The target was a Fis family transcriptional regulator from Catenovulum, possibly a single domain of it. Its binding site combined strands with neighbouring helices and loops, and the binder was a nanobody, numbered here sequentially along its chain. Every structure and verdict on binding came from a computed prediction of the interface, not from measurement.

Target sequence: MNKKQIKKTEKQIIEQLTKVCHLALAQIEGFVWLTHKVNYDQLQSSLIVICVFDTQASASQAQLKQQQITLKDWIVEHLKTVNICLNKPDKQIKLDNEQACEKQHQGNWHARISQL

Starting nanobody: QVQLVESGGGLVQAGGSLRLSCAASRRDDDILAMAWFRQAPGKEREFVAKIIIITGYTTYGDSVKGRFTISRDNAEYLVYLQMDSLKPEDTAVYYCAATLHSDYPSGLDGFDYWGQGTQVTVSS

The predicted pose of the binder on its target:
């Protein structure tokens, strides 16, 4: 992709994932933020969305309530509106939590996400 | 590119309060987080506080918990650091920092965009 296409696509991803972030804040207990990582040479296979919970317990509870499926469906649906179809959504959408980052990376999310 | 401008630094007596402000130079929906760091002469740069812009989620360095509060203006890309119960060891240059969404920060602290800093001096 050229630089102009990358900038447009990045803005579209941020806009759509921001809408998902607001849905999750309103409906999923313990959700605190999300971010993404992408290589634009391999957009649909490399795009990873990380949904962050405040605690390990709240992240585990969300999985017991099958809220990871709700997050996946929201992310897939919103990205589809800008012609982004994830190749393997179950592997490309991840749950994480602030407690794990504190224990394993001293709260450094950049270091933690770079291992993905 | 994001340009960050700090303001509100100055001289204050121990036990006093001060409020720092940081403004992004343009409205930029790409900002994921903004933070404050500080550096005293001869010391390494220290994390003070961070806020996730979209959600308002905050984290603090251990040395400032309970005394400092980071906040944002929801309508503007303005971030504040309220500093209460100031001590002489809080004397430093305070830097505003930002990271964007999808950016992979190359810096050790996870932030690629930095302000020029504002001096805070706490006298005994």
């Amino acid at each position: 992709m050229n630089k102009k296409q990358i900038k447009k696509t990045e803005k579209q991803i941020i806009e759509q994932l921001t809408k998902v972030c607001h849905l999750a804040l309103a409906q999923i207990e313990g959700f605190v933020w999300l971010t993404h990582k992408v290589n634009y040479d391999q957009l649909q296979s490399s795009l990873i969305v990380i949904c962050v919970f405040d605690t390990q317990a709240s992240a585990s509870q969300a999985q017991l309530k099958q809220q990871q499926i709700t997050l996946k469906d929201w992310i897939v649906e919103h990205l589809k509106t800008v012609n982004i179809c994830l190749n393997k959504p179950d592997k490309q959408i991840k749950l994480d939590n602030e407690q794990a980052c504190e224990k394993q990376h001293q709260g450094n999310w950049h270091a933690r996400i770079s291992q993905l | 590119q994001v340009q960050l401008v700090e303001s509100g630094g100055g001289l204050v007596q121990a036990g006093g309060s001060l409020r720092l402000s940081c403004a992004a130079s343009r409205r930029d929906d790409d900002i994921l987080a903004m933070a404050w760091f500080r550096q005293a002469p001869g010391k390494e740069r220290e994390f003070v506080a961070k806020i996730i812009i979209i959600t308002g989620y905050t984290t603090y360095g251990d040395s400032v918990k309970g005394r400092f509060t980071i906040s944002r203006d929801n309508a503007e890309y303005l971030v504040y650091l309220q500093m209460d119960s100031l001590k002489p060891e809080d004397t430093a240059v305070y830097y505003c920092a930002a990271t964007l969404h999808s950016d992979y920060p190359s810096g050790l602290d996870g932030f690629d965009y930095w302000g020029q800093g504002t001096q805070v001096t706490v006298s005994s």

In the starting design, the first lead, CDR1 residue L32 rested on target W33. CDR2 covered that same tryptophan, the adjacent V32 and the helix carrying T18, H22 and L25. In CDR3, H101 met target I14 and P105 met target H110.

## Step 1: S102→L

Binder S102, in CDR3, only grazed target E10 and H36. Its mutation to leucine was predicted to impair binding and was dropped. The nanobody adopted another pose, with L102 against target C21, L25 and W33, a patch largely covered by CDR2 before. The larger side chain may have fitted poorly in its original place.

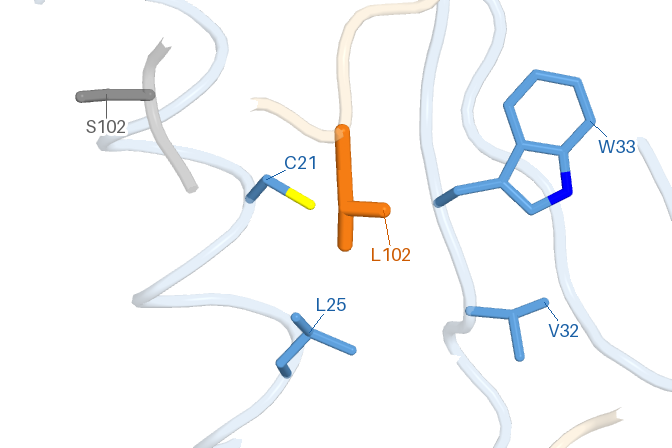
S102→L near target C21, L25, V32 and W33, with the old binder laid onto the new pose, the old side chain gray, the new one orange and target residues blue. The close-ups each come from a single predicted structure, whose polar contacts are dashed; some don't hold up in repeat predictions, and the text doesn't count them.

## Step 2: T55→I and S106→G

In CDR2, T55 packed against target L25, V32 and W33 and hydrogen-bonded to the V32 backbone, while CDR3 residue S106 brushed target H110. The double mutant scored far below the current lead, which stayed in place. No reliable pose emerged. Isoleucine lacks threonine's hydroxyl, a plausible cost, but the mutations were not separated.

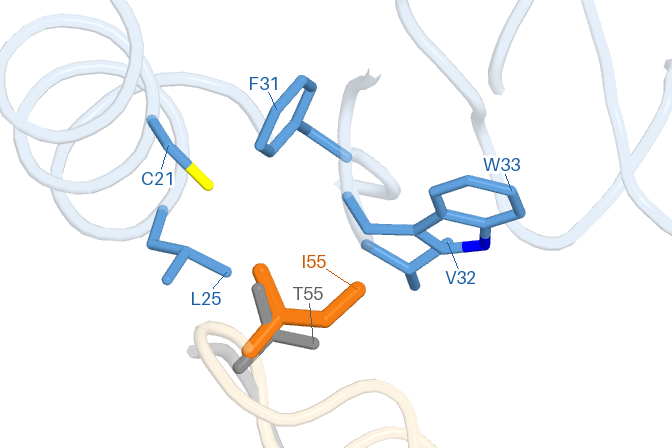
T55→I, laid onto the earlier pose, near target C21, L25, V32 and W33.

## Step 3: T55→V, Y57→N and S106→Q

Here T55 and S106 changed along with Y57, a CDR2 residue lying against target V32 and E98. Predicted binding was sharply reduced, and the set was discarded. The nanobody could not be placed with confidence. Valine keeps threonine's shape without its hydroxyl, and asparagine gives up the ring, so several losses could have contributed.

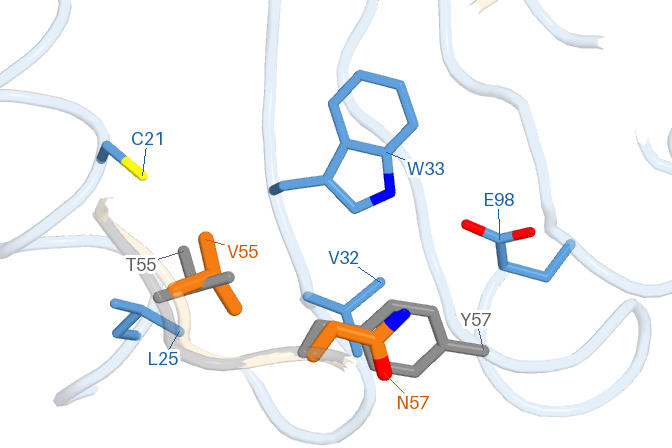
T55→V and Y57→N, laid onto the earlier pose, near target L25, V32, W33 and E98.

## Step 4: Y57→K

Lysine alone replaced the binder tyrosine that touched target V32 and E98. The variant ranked far lower in the predictions and was set aside. It had no dependable pose. Although lysine might pair with glutamate, a flexible charged chain was probably a poor substitute for a flat ring against valine.

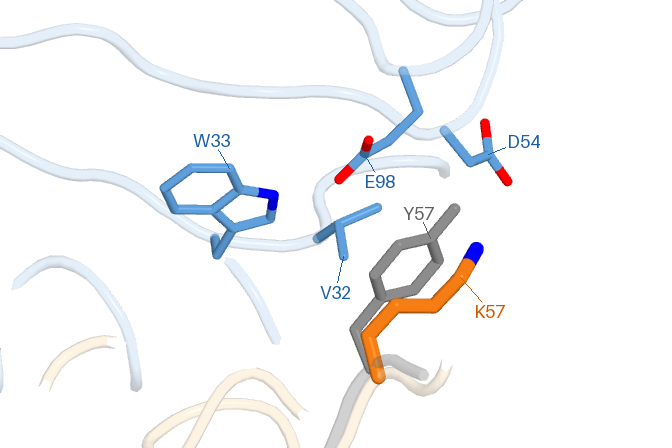
Y57→K with target V32, W33, D54 and E98.

## Step 5: Y57→F and S102→Y

This step removed the hydroxyl from Y57, beside target V32 and E98, and enlarged S102, near target E10 and H36. The pair was expected to hurt binding and was not kept. In an altered pose, F57 retained its partners and added target D54. Y102 spread across target I14, L17, T18, C21, L34 and T35, with hydrogen bonds to T18 and H36. As in step 1, bulk at 102 accompanied a rearrangement, and plentiful contacts brought no advantage.

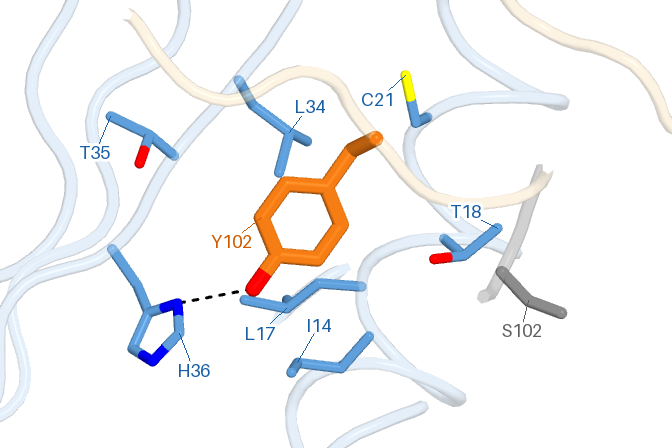
S102→Y, with the old binder laid onto the new pose, near target I14, L17, T18, C21, L34, T35 and H36.

## Step 6: I54→T and S102→G

CDR2 residue I54 packed on target T18 and H22, while S102 lay at the margin of E10 and H36. With both made smaller, predicted binding was improved, and this variant became the current lead. T54 and G102 touched the target only lightly, but binder Y104 gained a hydrogen bond to the target H36 backbone and packing on I113. Less bulk may have let the loops settle, though neither mutation could be credited alone.

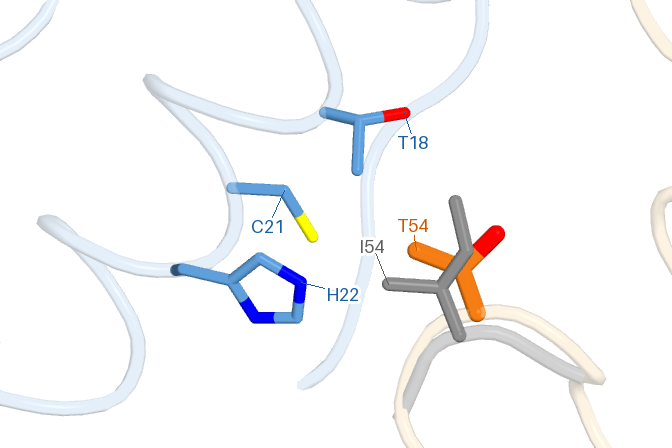
I54→T beside target T18, C21 and H22.

## Step 7: T54→D, Y104→E and D109→S

Binder T54 skimmed target T18, C21 and H22, and D109 in CDR3 skimmed N108. Y104 did more, packing on target H36, K37 and I113 and hydrogen-bonding to the H36 and K37 backbone. The triple mutant scored far below the current lead and was abandoned. No trustworthy pose remained. Losing the ring or bringing carboxylates against partly nonpolar surfaces could explain this.

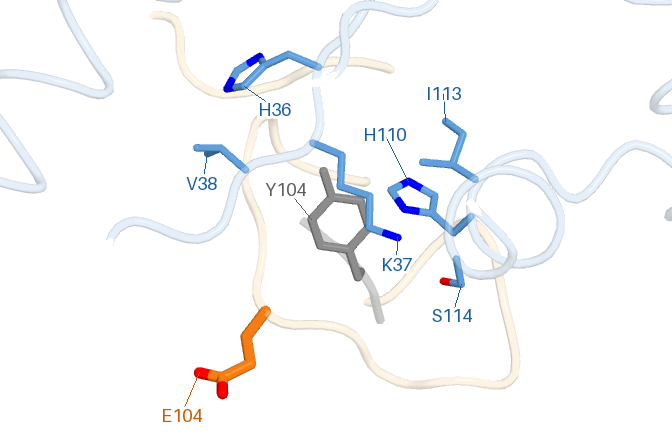
Y104→E, laid onto the earlier pose, near target H36, K37, H110 and I113.

## Step 8: Y104→A

Alanine alone replaced the binder tyrosine that spanned target H36, K37 and I113. This was predicted to impair binding severely, so the tyrosine stayed. The pose changed, leaving A104 on target W33 with its backbone bonded to L34 and T35. In this lead, the tyrosine apparently held CDR3 in position.

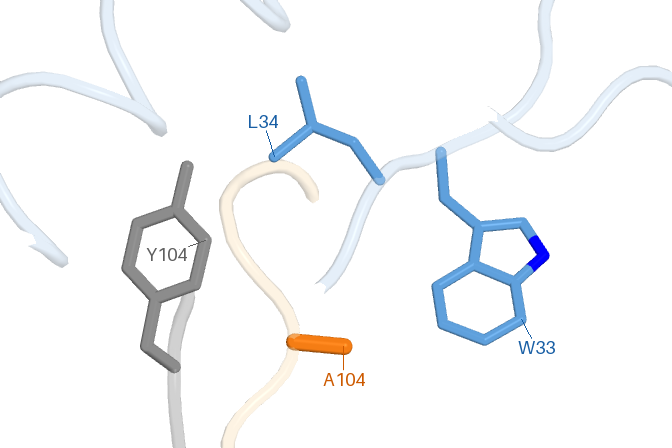
Y104→A, with the old binder laid onto the new pose, near target W33 and L34.

## Step 9: T99→I

T99, in CDR3, had no persistent contact with the target. With isoleucine there, predicted binding was essentially unchanged, and the current lead was retained. I99 reached target H110, but binder Y104 lost its bond to the H36 backbone, so gain and loss may have cancelled.

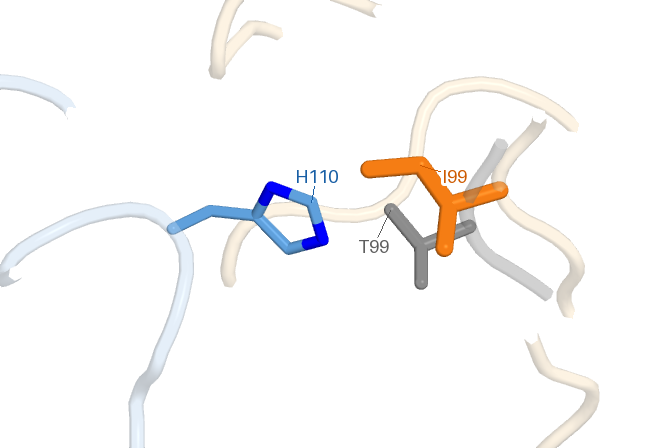
T99→I beside target H110.

## Step 10: T55→I, T99→S and D103→F

Binder T55 sat on target L25, V32 and W33 and bonded to the V32 backbone, whereas T99 and D103 in CDR3 made no lasting contact. The combination ranked far lower and was rejected. Its pose was unresolved. Suspicion again fell on the missing hydroxyl at 55, although the CDR3 mutations could also have disturbed their loop.

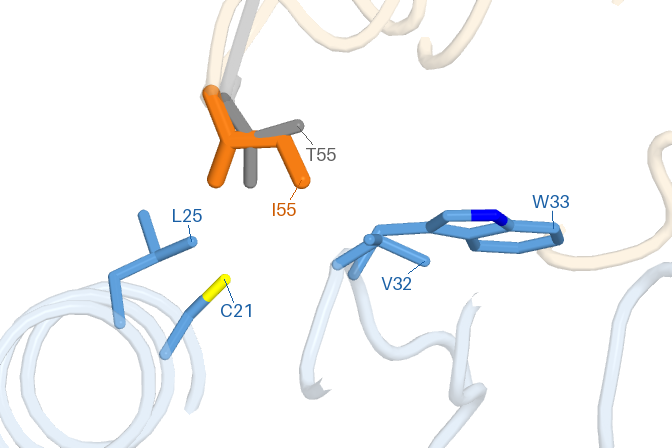
T55→I, laid onto the earlier pose, near target C21, L25, V32 and W33.

## Step 11: Y57→L

Leucine took the place of the binder ring lying on target V32 and E98. The mutation was expected to hurt binding badly and was not carried forward. No convincing pose was found. Together with the lysine and asparagine variants, this suggested a need for aromatic shape, beyond simple hydrophobicity.

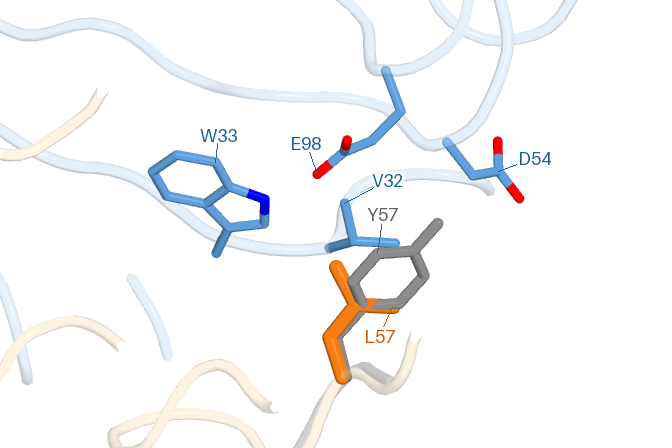
Y57→L, laid onto the earlier pose, near target V32, W33, D54 and E98.

## Step 12: I52→Y

CDR2 residue I52 rested on target W33. The tyrosine variant scored above the current lead and replaced it. Y52 kept the same partner, perhaps offering the indole a broader face. Nearby, binder T54 now packed on target C21, and H101 packed on and hydrogen-bonded to T35. Binder T55 lost its packing on W33, P105 its packing on H110, and Y104 its bond to the H36 backbone, so the benefit may have reflected a wider adjustment.

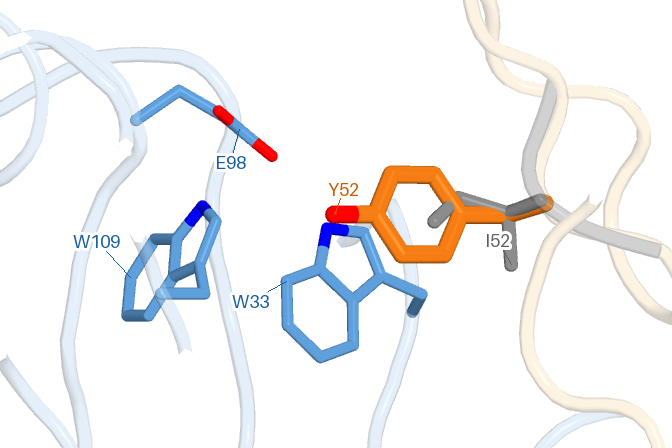
I52→Y with target W33, E98 and W109.

## Step 13: H101→W

Binder H101 touched target I14 and T35 and hydrogen-bonded to the latter. Tryptophan was predicted to improve binding and was adopted. W101 gave up that bond but reached target L17, L34 and H36 as well as I14 and T35. Binder Y57 also gained target W33, while G102 lost a backbone bond to H36. Filling the largely nonpolar space between helix and strand probably outweighed the lost bonds.

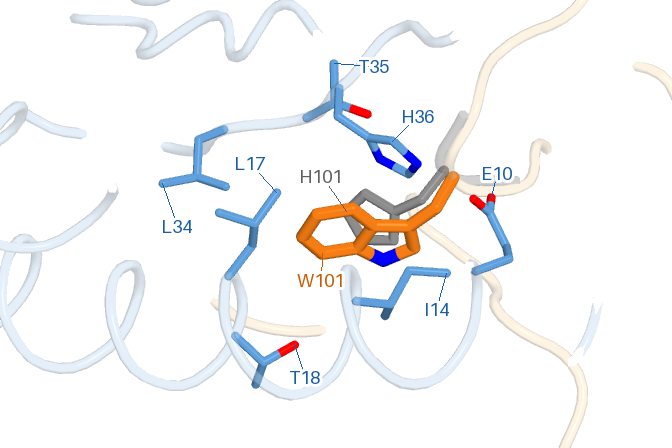
H101→W among target I14, L17, L34, T35 and H36.

## Step 14: K50→F and T55→Y

K50, in CDR2, just reached target W109, while T55 packed on L25 and V32 and bonded to the V32 backbone. Predicted binding was greatly reduced, and the current lead stood. The model offered no firm pose. Tyrosine has a hydroxyl, but probably too far out to replace threonine's, and the added ring at 50 may also have crowded the interface.

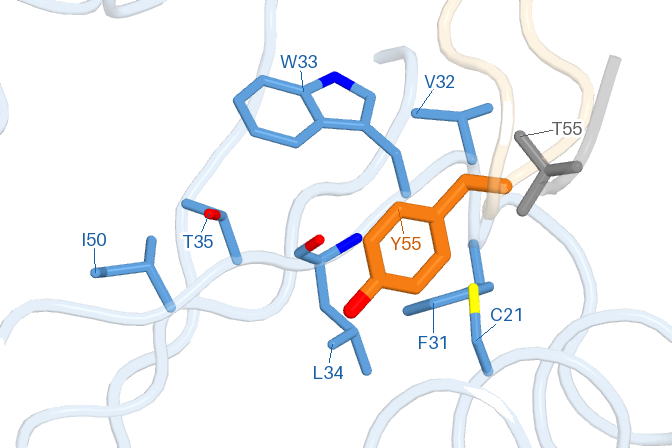
T55→Y, laid onto the earlier pose, near target C21, F31, V32, W33 and L34.

## Step 15: L32→A and S106→I

Binder L32 lay on target W33 and T35, and S106 brushed target H110. This pair scored far below the current lead and was discarded. The pose shifted: A32 made no steady contact, binder Y57 lost W33, and I106 packed on H110. Lost cover over the strand was a likely cause, though bulk at 106 could have contributed.

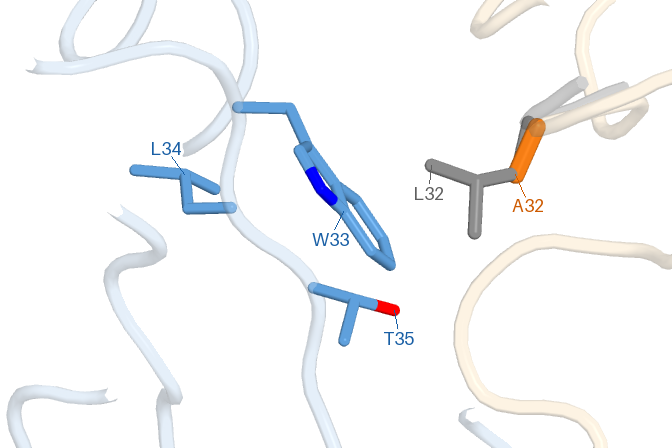
L32→A near target W33, L34 and T35.

## Step 16: Y104→A, S106→G and G110→Q

By now, binder Y104 engaged the target only through a backbone hydrogen bond to H110. Binder G110 made a similar bond, and S106 grazed the same histidine. The triple mutant ranked higher and became the current lead.

A104 packed on target W109 and I113, Q110 packed on H110, and G106 stayed peripheral. Binder P105 gained backbone bonds to target W109 and H110, and D103 one to T35, although L32 lost W33. Unlike in step 8, the tyrosine side chain had no anchoring role to lose, and smaller residues may have let the backbone approach. The individual contributions remained unknown.

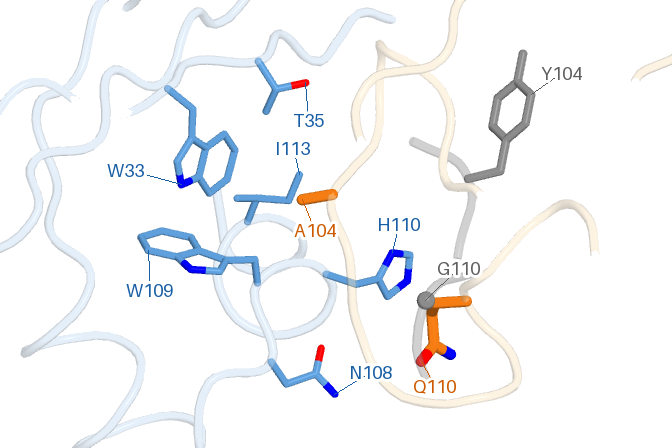
Y104→A and G110→Q, with the old binder laid onto the new pose, near target T35, W109, H110 and I113.

## Step 17: D103→S

Binder D103 hydrogen-bonded to target H110 and, through its backbone, to T35. Serine left predicted binding about the same and was not adopted. The backbone bond survived, while the H110 bond and a salt bridge between binder D30 and target K11 disappeared. Neither seemed decisive.

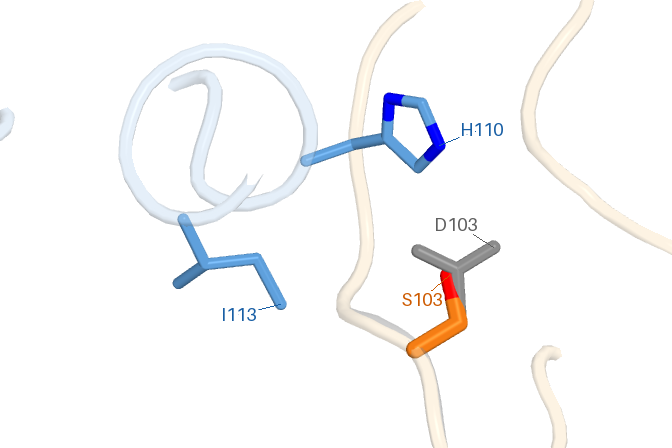
D103→S near target H110 and I113.

## What the target favored

The best design came from step 16 and carried I52→Y, I54→T, H101→W, S102→G, Y104→A, S106→G and G110→Q. It ranked far above the start, with a confidently predicted interface.

Final nanobody: QVQLVESGGGLVQAGGSLRLSCAASRRDDDILAMAWFRQAPGKEREFVAKIYITTGYTTYGDSVKGRFTISRDNAEYLVYLQMDSLKPEDTAVYYCAATLWGDAPGGLDQFDYWGQGTQVTVSS

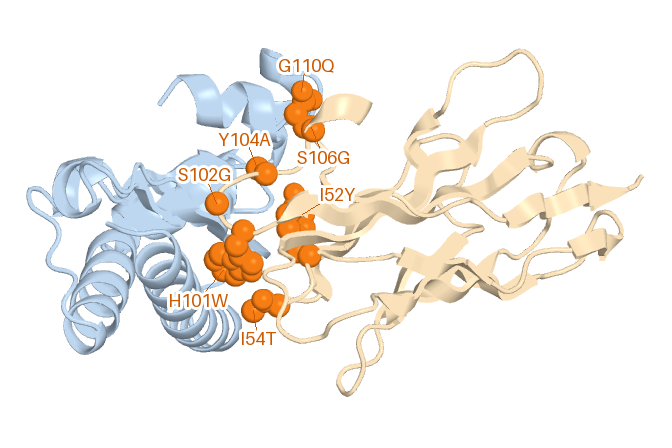
The final complex, with the target pale blue, the binder pale orange and side chains that differ from the start as orange spheres.

The predictions favored aromatic binder residues around the target's strand: Y52 on W33, Y57 on V32, W33 and E98, and W101 between I14, L17 and L34 to H36. They also favored keeping threonine at binder 55, bonded to the target V32 backbone, and leucine at binder 32, against T35, although neither was mutated alone.

Elsewhere, small binder residues were preferred in combination: threonine at 54 against target T18 and C21, and glycine at 102 and 106. Alanine at 104 suited target W109 and I113, with the P105 backbone bonded to W109 and H110, but only in a later design where the tyrosine no longer anchored the loop. The choices to avoid, by these predictions, were nonaromatic residues at binder 57, bulk at 102, loss of the short hydroxyl-bearing side chain at 55, and trimming any side chain that still held its loop against the target.